# Nanobody variants against a Bacteroidota host attachment protein

The target is a host attachment protein from Bacteroidota, or possibly one domain of it: MRKNIGIWIDTKQAFIIKVTNNNHSIKKIESNIETRERVPGESKKYGRFGGQYMTFEKNKLNRRNIQTKKFFKQLLKEIINCDNVVLFGPSKMKKLFKKEIKSNMLVKDKLIGVYKSELLTENQLIAWVKDFYNKTTL

The starting nanobody, numbered sequentially like the target: EVQLVESGGGLVQPGRSLTLSCAASGFKSGVSYVGWYRQAPGKQRELVAAIVFFGIEYADSVKGRFTISRDNAKNSIYLQMNSLRPEDTALYYCAAGVDPDEDELYWGQGTQVTVSS

Here is the predicted structure of the unmutated complex.
């Protein structure tokens, strides 16, 4: 039996859809990536220490990068034992995760598609992944 | 070992039809891109037709005359070529893979199509 996975992904979450000939499952994983928000003082003009403002923005960016890598590490655990994975979603997150997959020698050959998709209901997400794998047999 | 084997080429008169077939075997994972390419003497290989997940693409020069199809039960890809012209003369290749722009495709050895009086 082939273990086929679809991952719908955006900045806030991923849905992991596993399908086999007889069964399916769906699982949600939160990204826990901080949304972009202004903290008090973050947008202040260059005052005492312009370097401190630049360091604050750099530290915020580093934190989001760490959170993104942690999120991707969780997703990689979901696909390590599968045969195929397809990515879909509305944002650049699918392309960022594609890059993460392609750089990992254990999973790089498992990725068989990346597509645009807005958020769907859970039943529609399952149907999308089933439709994809029905059309990609060779 | 992955193999793509083309067949159905030959010598035909202008205006006639041919069907090319491509038998696929040895794939361990799914493929989301299949296509037919051709290369005329002295020219670069060009896309003729492709099936992608959401649709089918044709080169402008073959639209309305050529039809690509696939039969997943037979692991086969077809190119129906109608109203053949001398400029369709080329070596025709079957290709399969995931992303033709970013990944290597698997290729067949090719089948010759010659359209001549």
């Amino acid at each position: 039996m082939r273990k086929n996975i679809g991952i719908w992904i955006d900045t806030k979450q991923a849905f992991i859809i596993k399908v086999t000939n007889n069964n399916h499952s769906i699982k949600k994983i939160e990204s826990n990536i901080e949304t972009r928000e202004r903290v008090p003082g973050e947008s202040k003009k260059y005052g005492r220490f312009g370097g401190q403002y630049m360091t604050f923005e750099k530290n915020k960016l580093n934190r989001r990068n760490i959170q993104t890598k942690k999120f991707f590490k969780q997703l990689l655990k979901e696909i390590i034992n599968c045969d195929n994975v397809v990515l879909f979603g509305p944002s650049k997150m699918k392309k960022l995760f594609k890059k993460e997959i392609k750089s990992n020698m254990l999973v790089k050959d498992k990725l068989i598609g990346v597509y645009k998709s807005e958020l769907l209901t859970e039943n529609q997400l399952i149907a999308w992944v089933k439709d994809f794998y029905n059309k990609t047999t060779l | 070992e992955v193999q793509l084997v083309e067949s159905g080429g030959g010598l035909v008169q202008p205006g006639r039809s041919l069907t090319l077939s491509c038998a696929a075997s040895g794939f361990k994972s799914g493929v989301s891109y299949v296509g037919w390419y051709r290369q005329a003497p002295g020219k670069q290989r060009e896309l003729v037709a492709a099936i992608v997940f959401f649709g089918i693409e044709y080169a402008d020069s073959v639209k309305g005359r050529f039809t690509i199809s696939r039969d997943n039960a037979k692991n086969s890809i077809y190119l129906q070529m109608n109203s053949l012209r001398p400029e369709d003369t080329a070596l025709y290749y079957c290709a399969a893979g995931v992303d033709p722009d970013e990944d290597e495709l698997y290729w067949g050895q090719g089948t010759q199509v010659t359209v001549s009086s």

Every structure and binding outcome here is a prediction from modelled complexes, and none has been measured.

1. Does F54E, in the binder's CDR2, tend to improve or spoil binding? It is predicted to spoil it. Phe54 rests against the target's Tyr115, and with glutamate there the binder cannot be placed reliably. A charged side chain is probably a poor substitute for one aromatic ring lying against another. The starting design remains the template, the best design so far, on which the next variant is built.

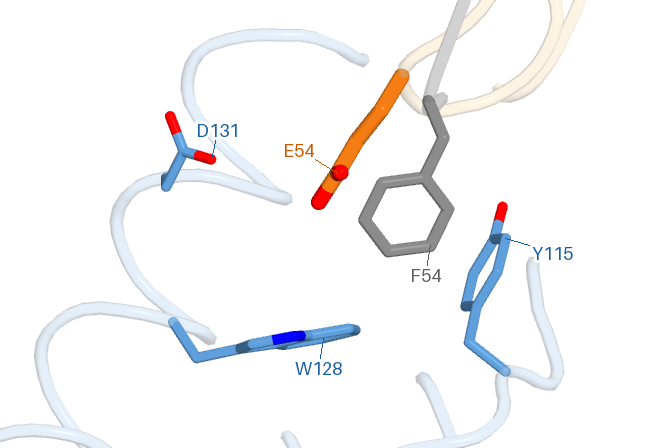
F54E laid onto the template's pose, with the old side chain in gray, the new one in orange and the target's Tyr115, Trp128 and Asp131 in blue. Each close-up shows one of several predicted models, with close polar atoms joined by dashes; the description keeps to bonds found in a majority of the models.

2. Say we put V31A+V52D into the binder: gain, loss or no real change? A predicted loss. In the template, Val31 of CDR1 leans on the target's Leu138, while Val52 of CDR2 makes no lasting contact. The variant has no dependable pose. Alanine may be too small to keep the hydrophobic contact, but the two mutations cannot be judged separately here.

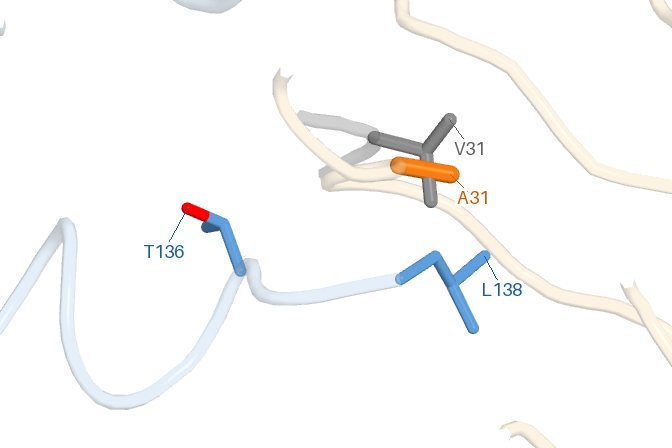
V31A laid onto the template's pose, beside the target's Thr136 and Leu138.

3. Is V31R+V52D expected to enhance or reduce affinity? It is expected to enhance it greatly, and this variant becomes the template. The binder shifts, so that Arg31 brushes the target's Lys108, Asp109, Leu111 and Ile112 instead of Leu138, and Asp52 settles against the target's Tyr115. The binder's Ser32 gains a backbone-to-backbone hydrogen bond with Ile112 and another hydrogen bond to Tyr115. Its Ser29 replaces Gly30 in bonding to the target's Asn84, while its Glu102 loses a salt bridge to the target's Lys98. Since the previous variant also carries Asp52, arginine evidently suits position 31 better than alanine, perhaps by favoring the new pose.

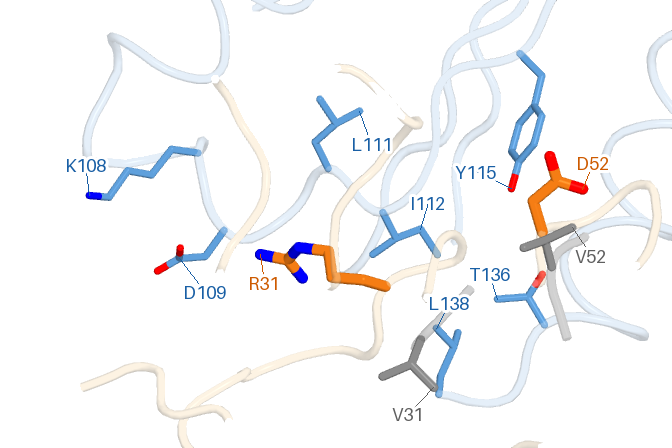
V31R+V52D with the target's Lys108, Asp109, Leu111, Ile112, Tyr115 and Leu138.

4. Does G30L+D101S+E104D make the binder weaker or stronger? Stronger, by prediction, and all three mutations enter the template. In CDR1, position 30 trades a faint contact with the target's Ile112 for one with Thr136. In CDR3, Ser101 grazes the target's Lys98 just as aspartate does. Where Glu104 forms salt bridges to the target's Lys98 and Lys102, the shorter Asp104 bridges only Lys98 but also lies against it. The binder's Arg31 now bonds to the backbone of the target's Asp109 and rests on Ile112. This closer fit may help, though no single mutation can take the credit.

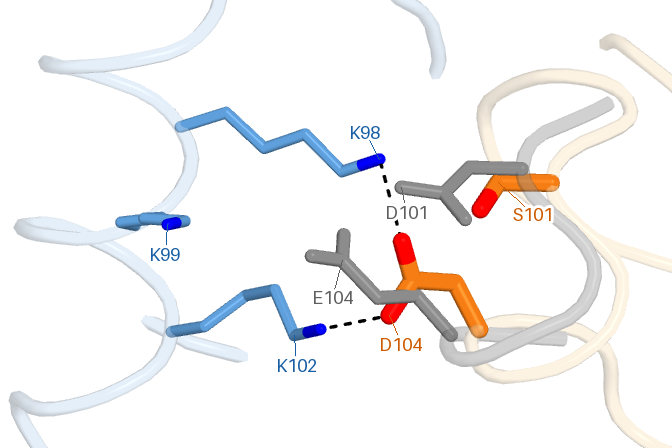
E104D and D101S near the target's Lys98, Lys99 and Lys102.

5. Can you tell whether binding gets worse or better with Y33L? Far worse, the prediction says. Tyr33 of CDR1 only skims the target's Tyr115, and leucine keeps no regular contact. The binder's Phe53 loses its backbone hydrogen bond to Tyr115 and picks up a contact with the target's Thr136. So large an effect from so faint a contact suggests that Tyr33 supports the shape of the binding loops.

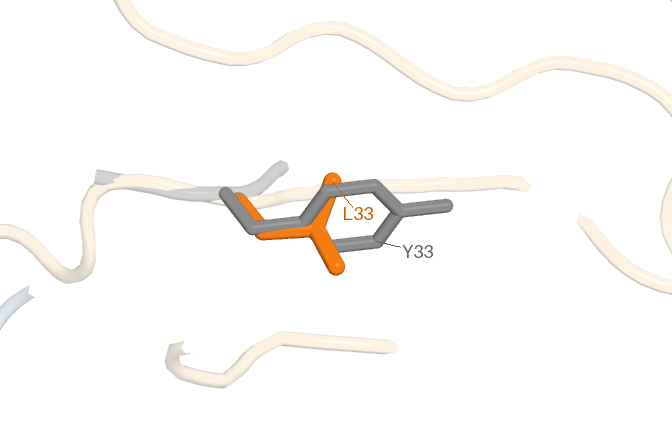
Y33L, with no target residue close enough to be drawn.

6. Would you say R31V improves or spoils binding? In the model, it spoils it. The binder's Arg31 hydrogen-bonds to the backbone of the target's Asp109 and Leu111 and lies along Leu111 and Ile112. Valine, short and without a side-chain donor, only just reaches the latter two. A new contact between the binder's Asp99 and the target's Val114 apparently does not compensate.

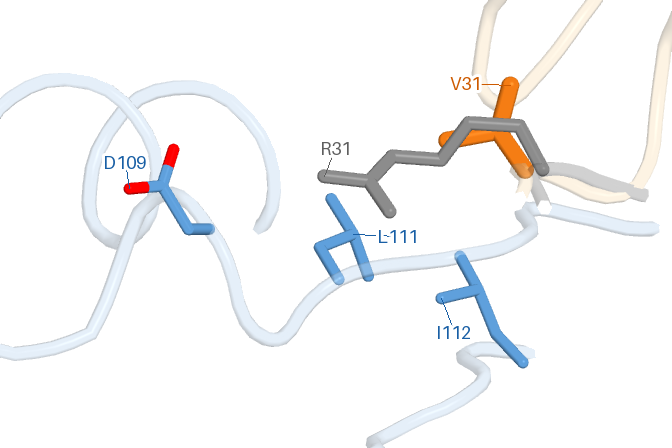
R31V beside the target's Asp109, Leu111 and Ile112.

7. Suppose we build R31V+D52T+F54E: gain, loss or no real change? A large predicted loss. Val31 rests on the target's Leu138, without arginine's hydrogen bonds. Thr52 and Glu54 only graze the target's Tyr115, against which both their predecessors pack, and the binder's framework residue Asn72 loses its bond to the backbone of the target's Thr136. Loosening CDR1 and CDR2 together probably compounds the cost.

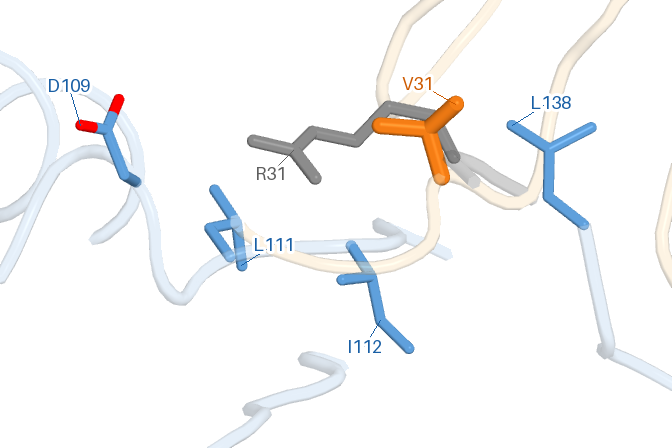
R31V with the target's Asp109, Leu111, Ile112 and Leu138.

8. Is D52T alone expected to enhance or reduce affinity? It is expected to reduce it. The binder's Asp52 sits against the target's Tyr115, whereas threonine hardly meets it, and the bond from the binder's Asn72 to the target's Thr136 disappears again. Threonine branches close to the backbone and may fit this spot less well.

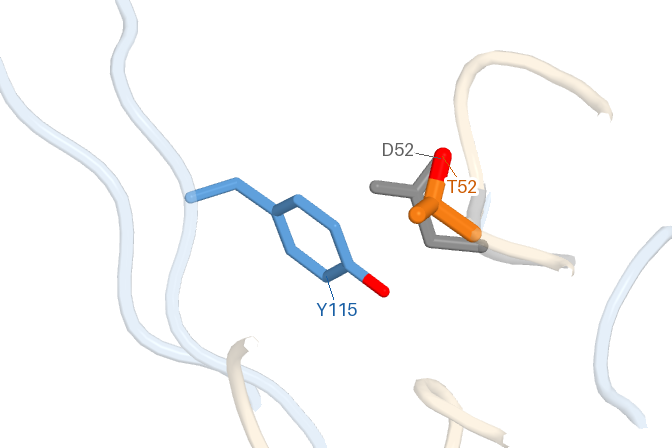
D52T next to the target's Tyr115.

9. Does Y33L+V98L give a weaker binder or a stronger one? A far weaker one, as computed, with no reliable pose. Val98 of CDR3 nestles among the target's Lys98, Leu111, Ile112, Gly113 and Val114, and pairs backbone to backbone with Val114. Leucine might crowd that site. Yet replacing the binder's Tyr33, with its light touch on the target's Tyr115, is already very costly alone, so the effect of V98L remains unknown.

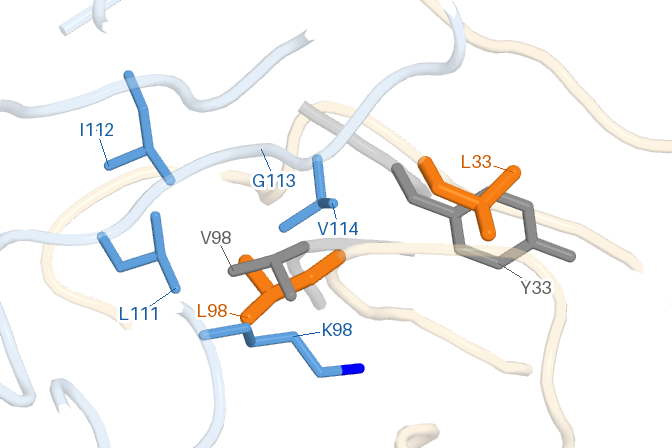
Y33L+V98L with the target's Lys98 and Leu111 through Val114.

10. Does binding get worse or better with L30K+S32T+S101I? It is predicted to get far worse. Lys30 and Ile101 make only glancing contacts, like the residues they replace. Thr32 keeps serine's hydrogen bonds but presses on the target's Ile112 instead of Tyr115. The binder's Asp52 loses its packing on Tyr115, Phe53 its backbone bond to Tyr115, and Arg31 its packing on Ile112. New contacts from the binder's Lys28 and Arg31 to the target's Asp109, including a salt bridge, do not make up the difference. Threonine's extra methyl group may disturb a tight fit, though it is not tested alone.

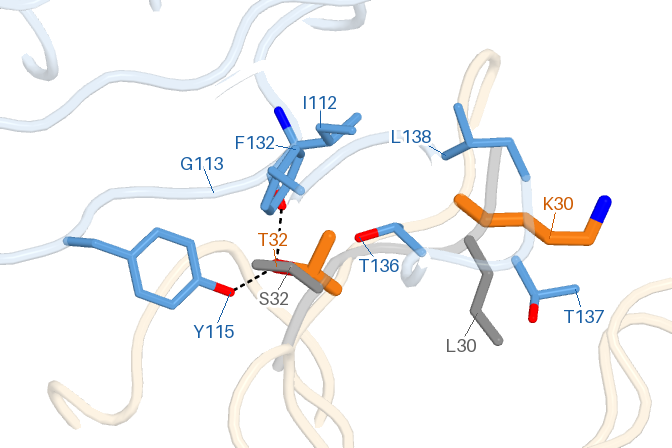
S32T and L30K among target residues including Ile112, Tyr115, Phe132 and Leu138.

11. Does F54Y tend to improve or spoil binding? It is predicted to improve it, and Tyr54 joins the template. The ring still lies against the target's Tyr115, and now also contacts the target's Trp128, with hydrogen bonds to Trp128 and the backbone of Lys116. The added hydroxyl probably finds polar partners while preserving the aromatic contact that glutamate cannot supply.

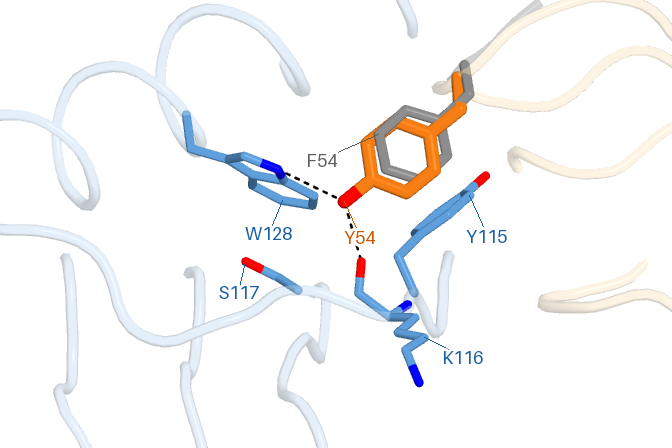
F54Y with the target's Tyr115, Lys116, Ser117 and Trp128.

12. Say we make R31V in this template: gain, loss or no real change? No real change is predicted, so Arg31 stays. Valine again gives up the bonds to the backbone of the target's Asp109 and Leu111, and only brushes Leu111 and Ile112. Arginine no longer packs against those two in this template, so there may be less to lose, or Tyr54 may make the binder less dependent on it. A mutation's effect can change with its background.

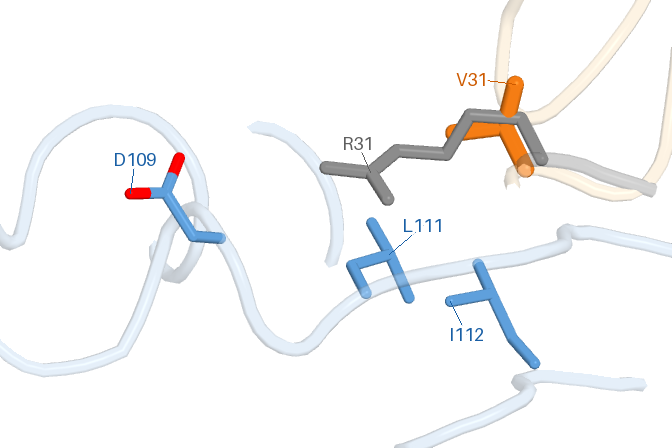
R31V near the target's Asp109, Leu111 and Ile112.

13. Should we expect S32P+E102D+D104E to enhance or reduce affinity? We should expect a large reduction. The binder's Ser32 hydrogen-bonds to the target's Ile112 backbone and Tyr115, while proline, lacking both a hydroxyl and a backbone NH, merely rests on Ile112 and Thr136. In CDR3, Asp102 and Glu104 divide the salt bridges to the target's Lys98 and Lys102, both held by Asp104 in this template. The pose shifts: the binder's Ser29 and Leu30 find new partners, its Arg31 loses a bond, and its Asp52 leaves Tyr115. Proline is the likeliest cause, but that is an inference.

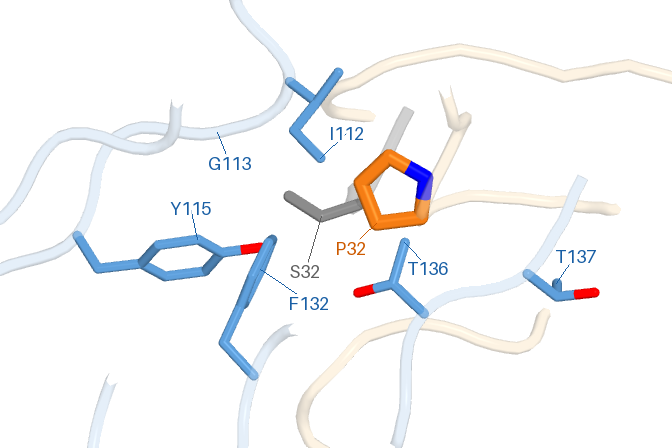
S32P among target residues including Ile112, Tyr115, Phe132 and Thr136.

14. Does S32N+D52T+Y54F make the binder weaker or stronger? Much weaker, according to the prediction, and its pose is too uncertain to read contacts from. All three original residues touch the target's Tyr115. Thr52 and Phe54 each rank below the template's residue in single comparisons, so the share owed to Asn32 cannot be told from this variant.

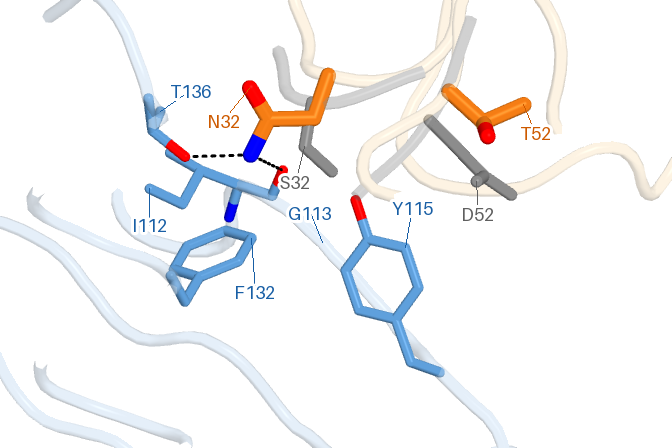
S32N and D52T with the target's Ile112, Gly113, Tyr115, Phe132 and Thr136.

15. Can you tell whether D52W makes binding worse or better? Far worse, in the model. Tryptophan lies against the target's Tyr115 as aspartate does, so the contacts do not explain the result. Its bulk or the missing carboxylate may unsettle CDR2.

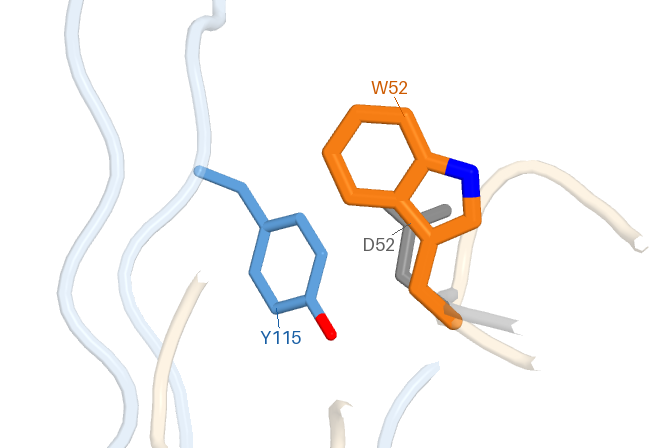
D52W beside the target's Tyr115.

16. Does S32N by itself improve or spoil binding? It is predicted to spoil it badly. Asparagine keeps contact with the target's Phe132 and bonds to Thr136, but loses all of serine's hydrogen bonds to Ile112 and Tyr115. The binder's Arg31 also loses its bond to the target's Leu111, and its Val98 stops packing on the target's Lys98 and Val114. Being polar seems insufficient at a site that apparently has room only for a very small side chain.

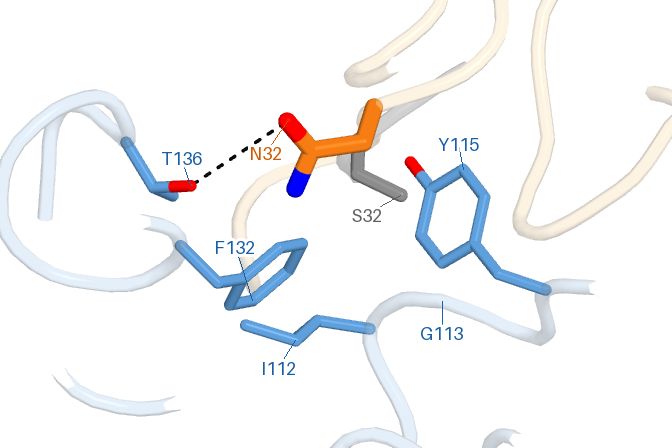
S32N with the target's Ile112, Gly113, Tyr115, Phe132 and Thr136.

17. Suppose we introduce R31V+S32L+F53M: gain, loss or no real change? A large computed loss, with no trustworthy pose. Leu32 lacks serine's hydroxyl and small size. Met53 removes a ring that contacts the target's Tyr115, Trp128, Asp131, Phe132 and Lys135. Since R31V alone changes little in this template, suspicion falls on those two mutations, in unknown proportions.

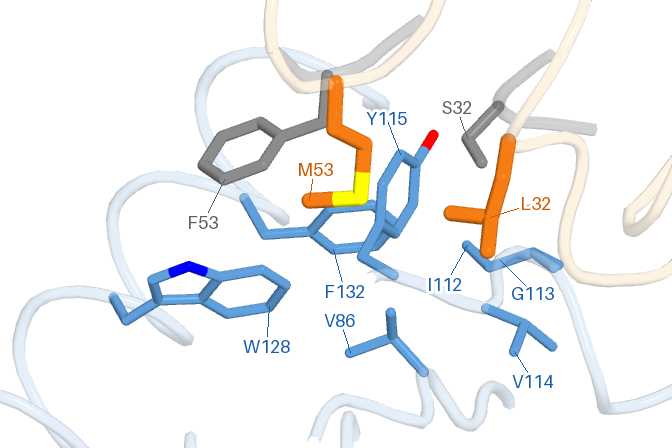
F53M and S32L laid onto the template's pose, with target residues including Ile112, Tyr115, Trp128 and Phe132.

The best design overall is variant 11, which carries G30L+V31R+V52D+F54Y+D101S+E104D and is predicted to bind far better than the start, with a confidently modelled interface: EVQLVESGGGLVQPGRSLTLSCAASGFKSLRSYVGWYRQAPGKQRELVAAIDFYGIEYADSVKGRFTISRDNAKNSIYLQMNSLRPEDTALYYCAAGVDPSEDDLYWGQGTQVTVSS

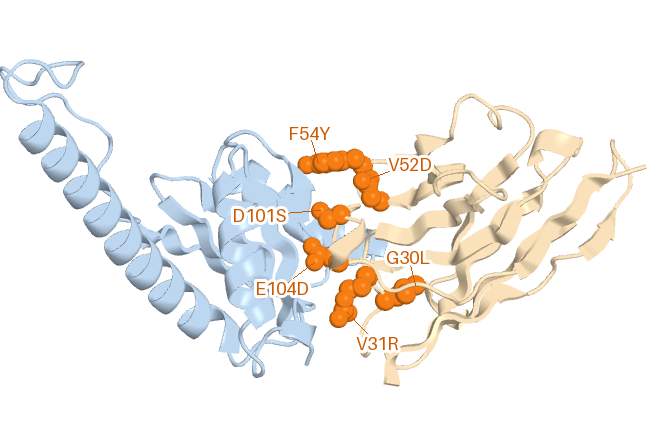
The final complex, with the target in pale blue, the binder in pale orange and the side chains that differ from the start as orange spheres.

What, then, does this target want from a binder? The predictions favor one that surrounds the target's Tyr115 and hydrogen-bonds to the backbone between Asp109 and Lys116. In CDR1, they favor a small serine at 32 and tyrosine at 33, the latter probably as structural support. Arginine at 31 reaches the target's backbone, though its advantage depends on the template. In CDR2, they favor aspartate at 52 and an aromatic ring at 54, best of all tyrosine with its extra hydrogen bonds.

The modelled interface also rests on the binder's Phe53 against the target helix bearing Trp128 and Phe132, its Val98 against the target's Val114, and its acidic Asp99 and Asp104 facing the target's Lys98 and Lys102, although none of these is tested alone. The predictions argue against larger residues or proline at 32, leucine at 33, threonine or tryptophan at 52, and glutamate at 54.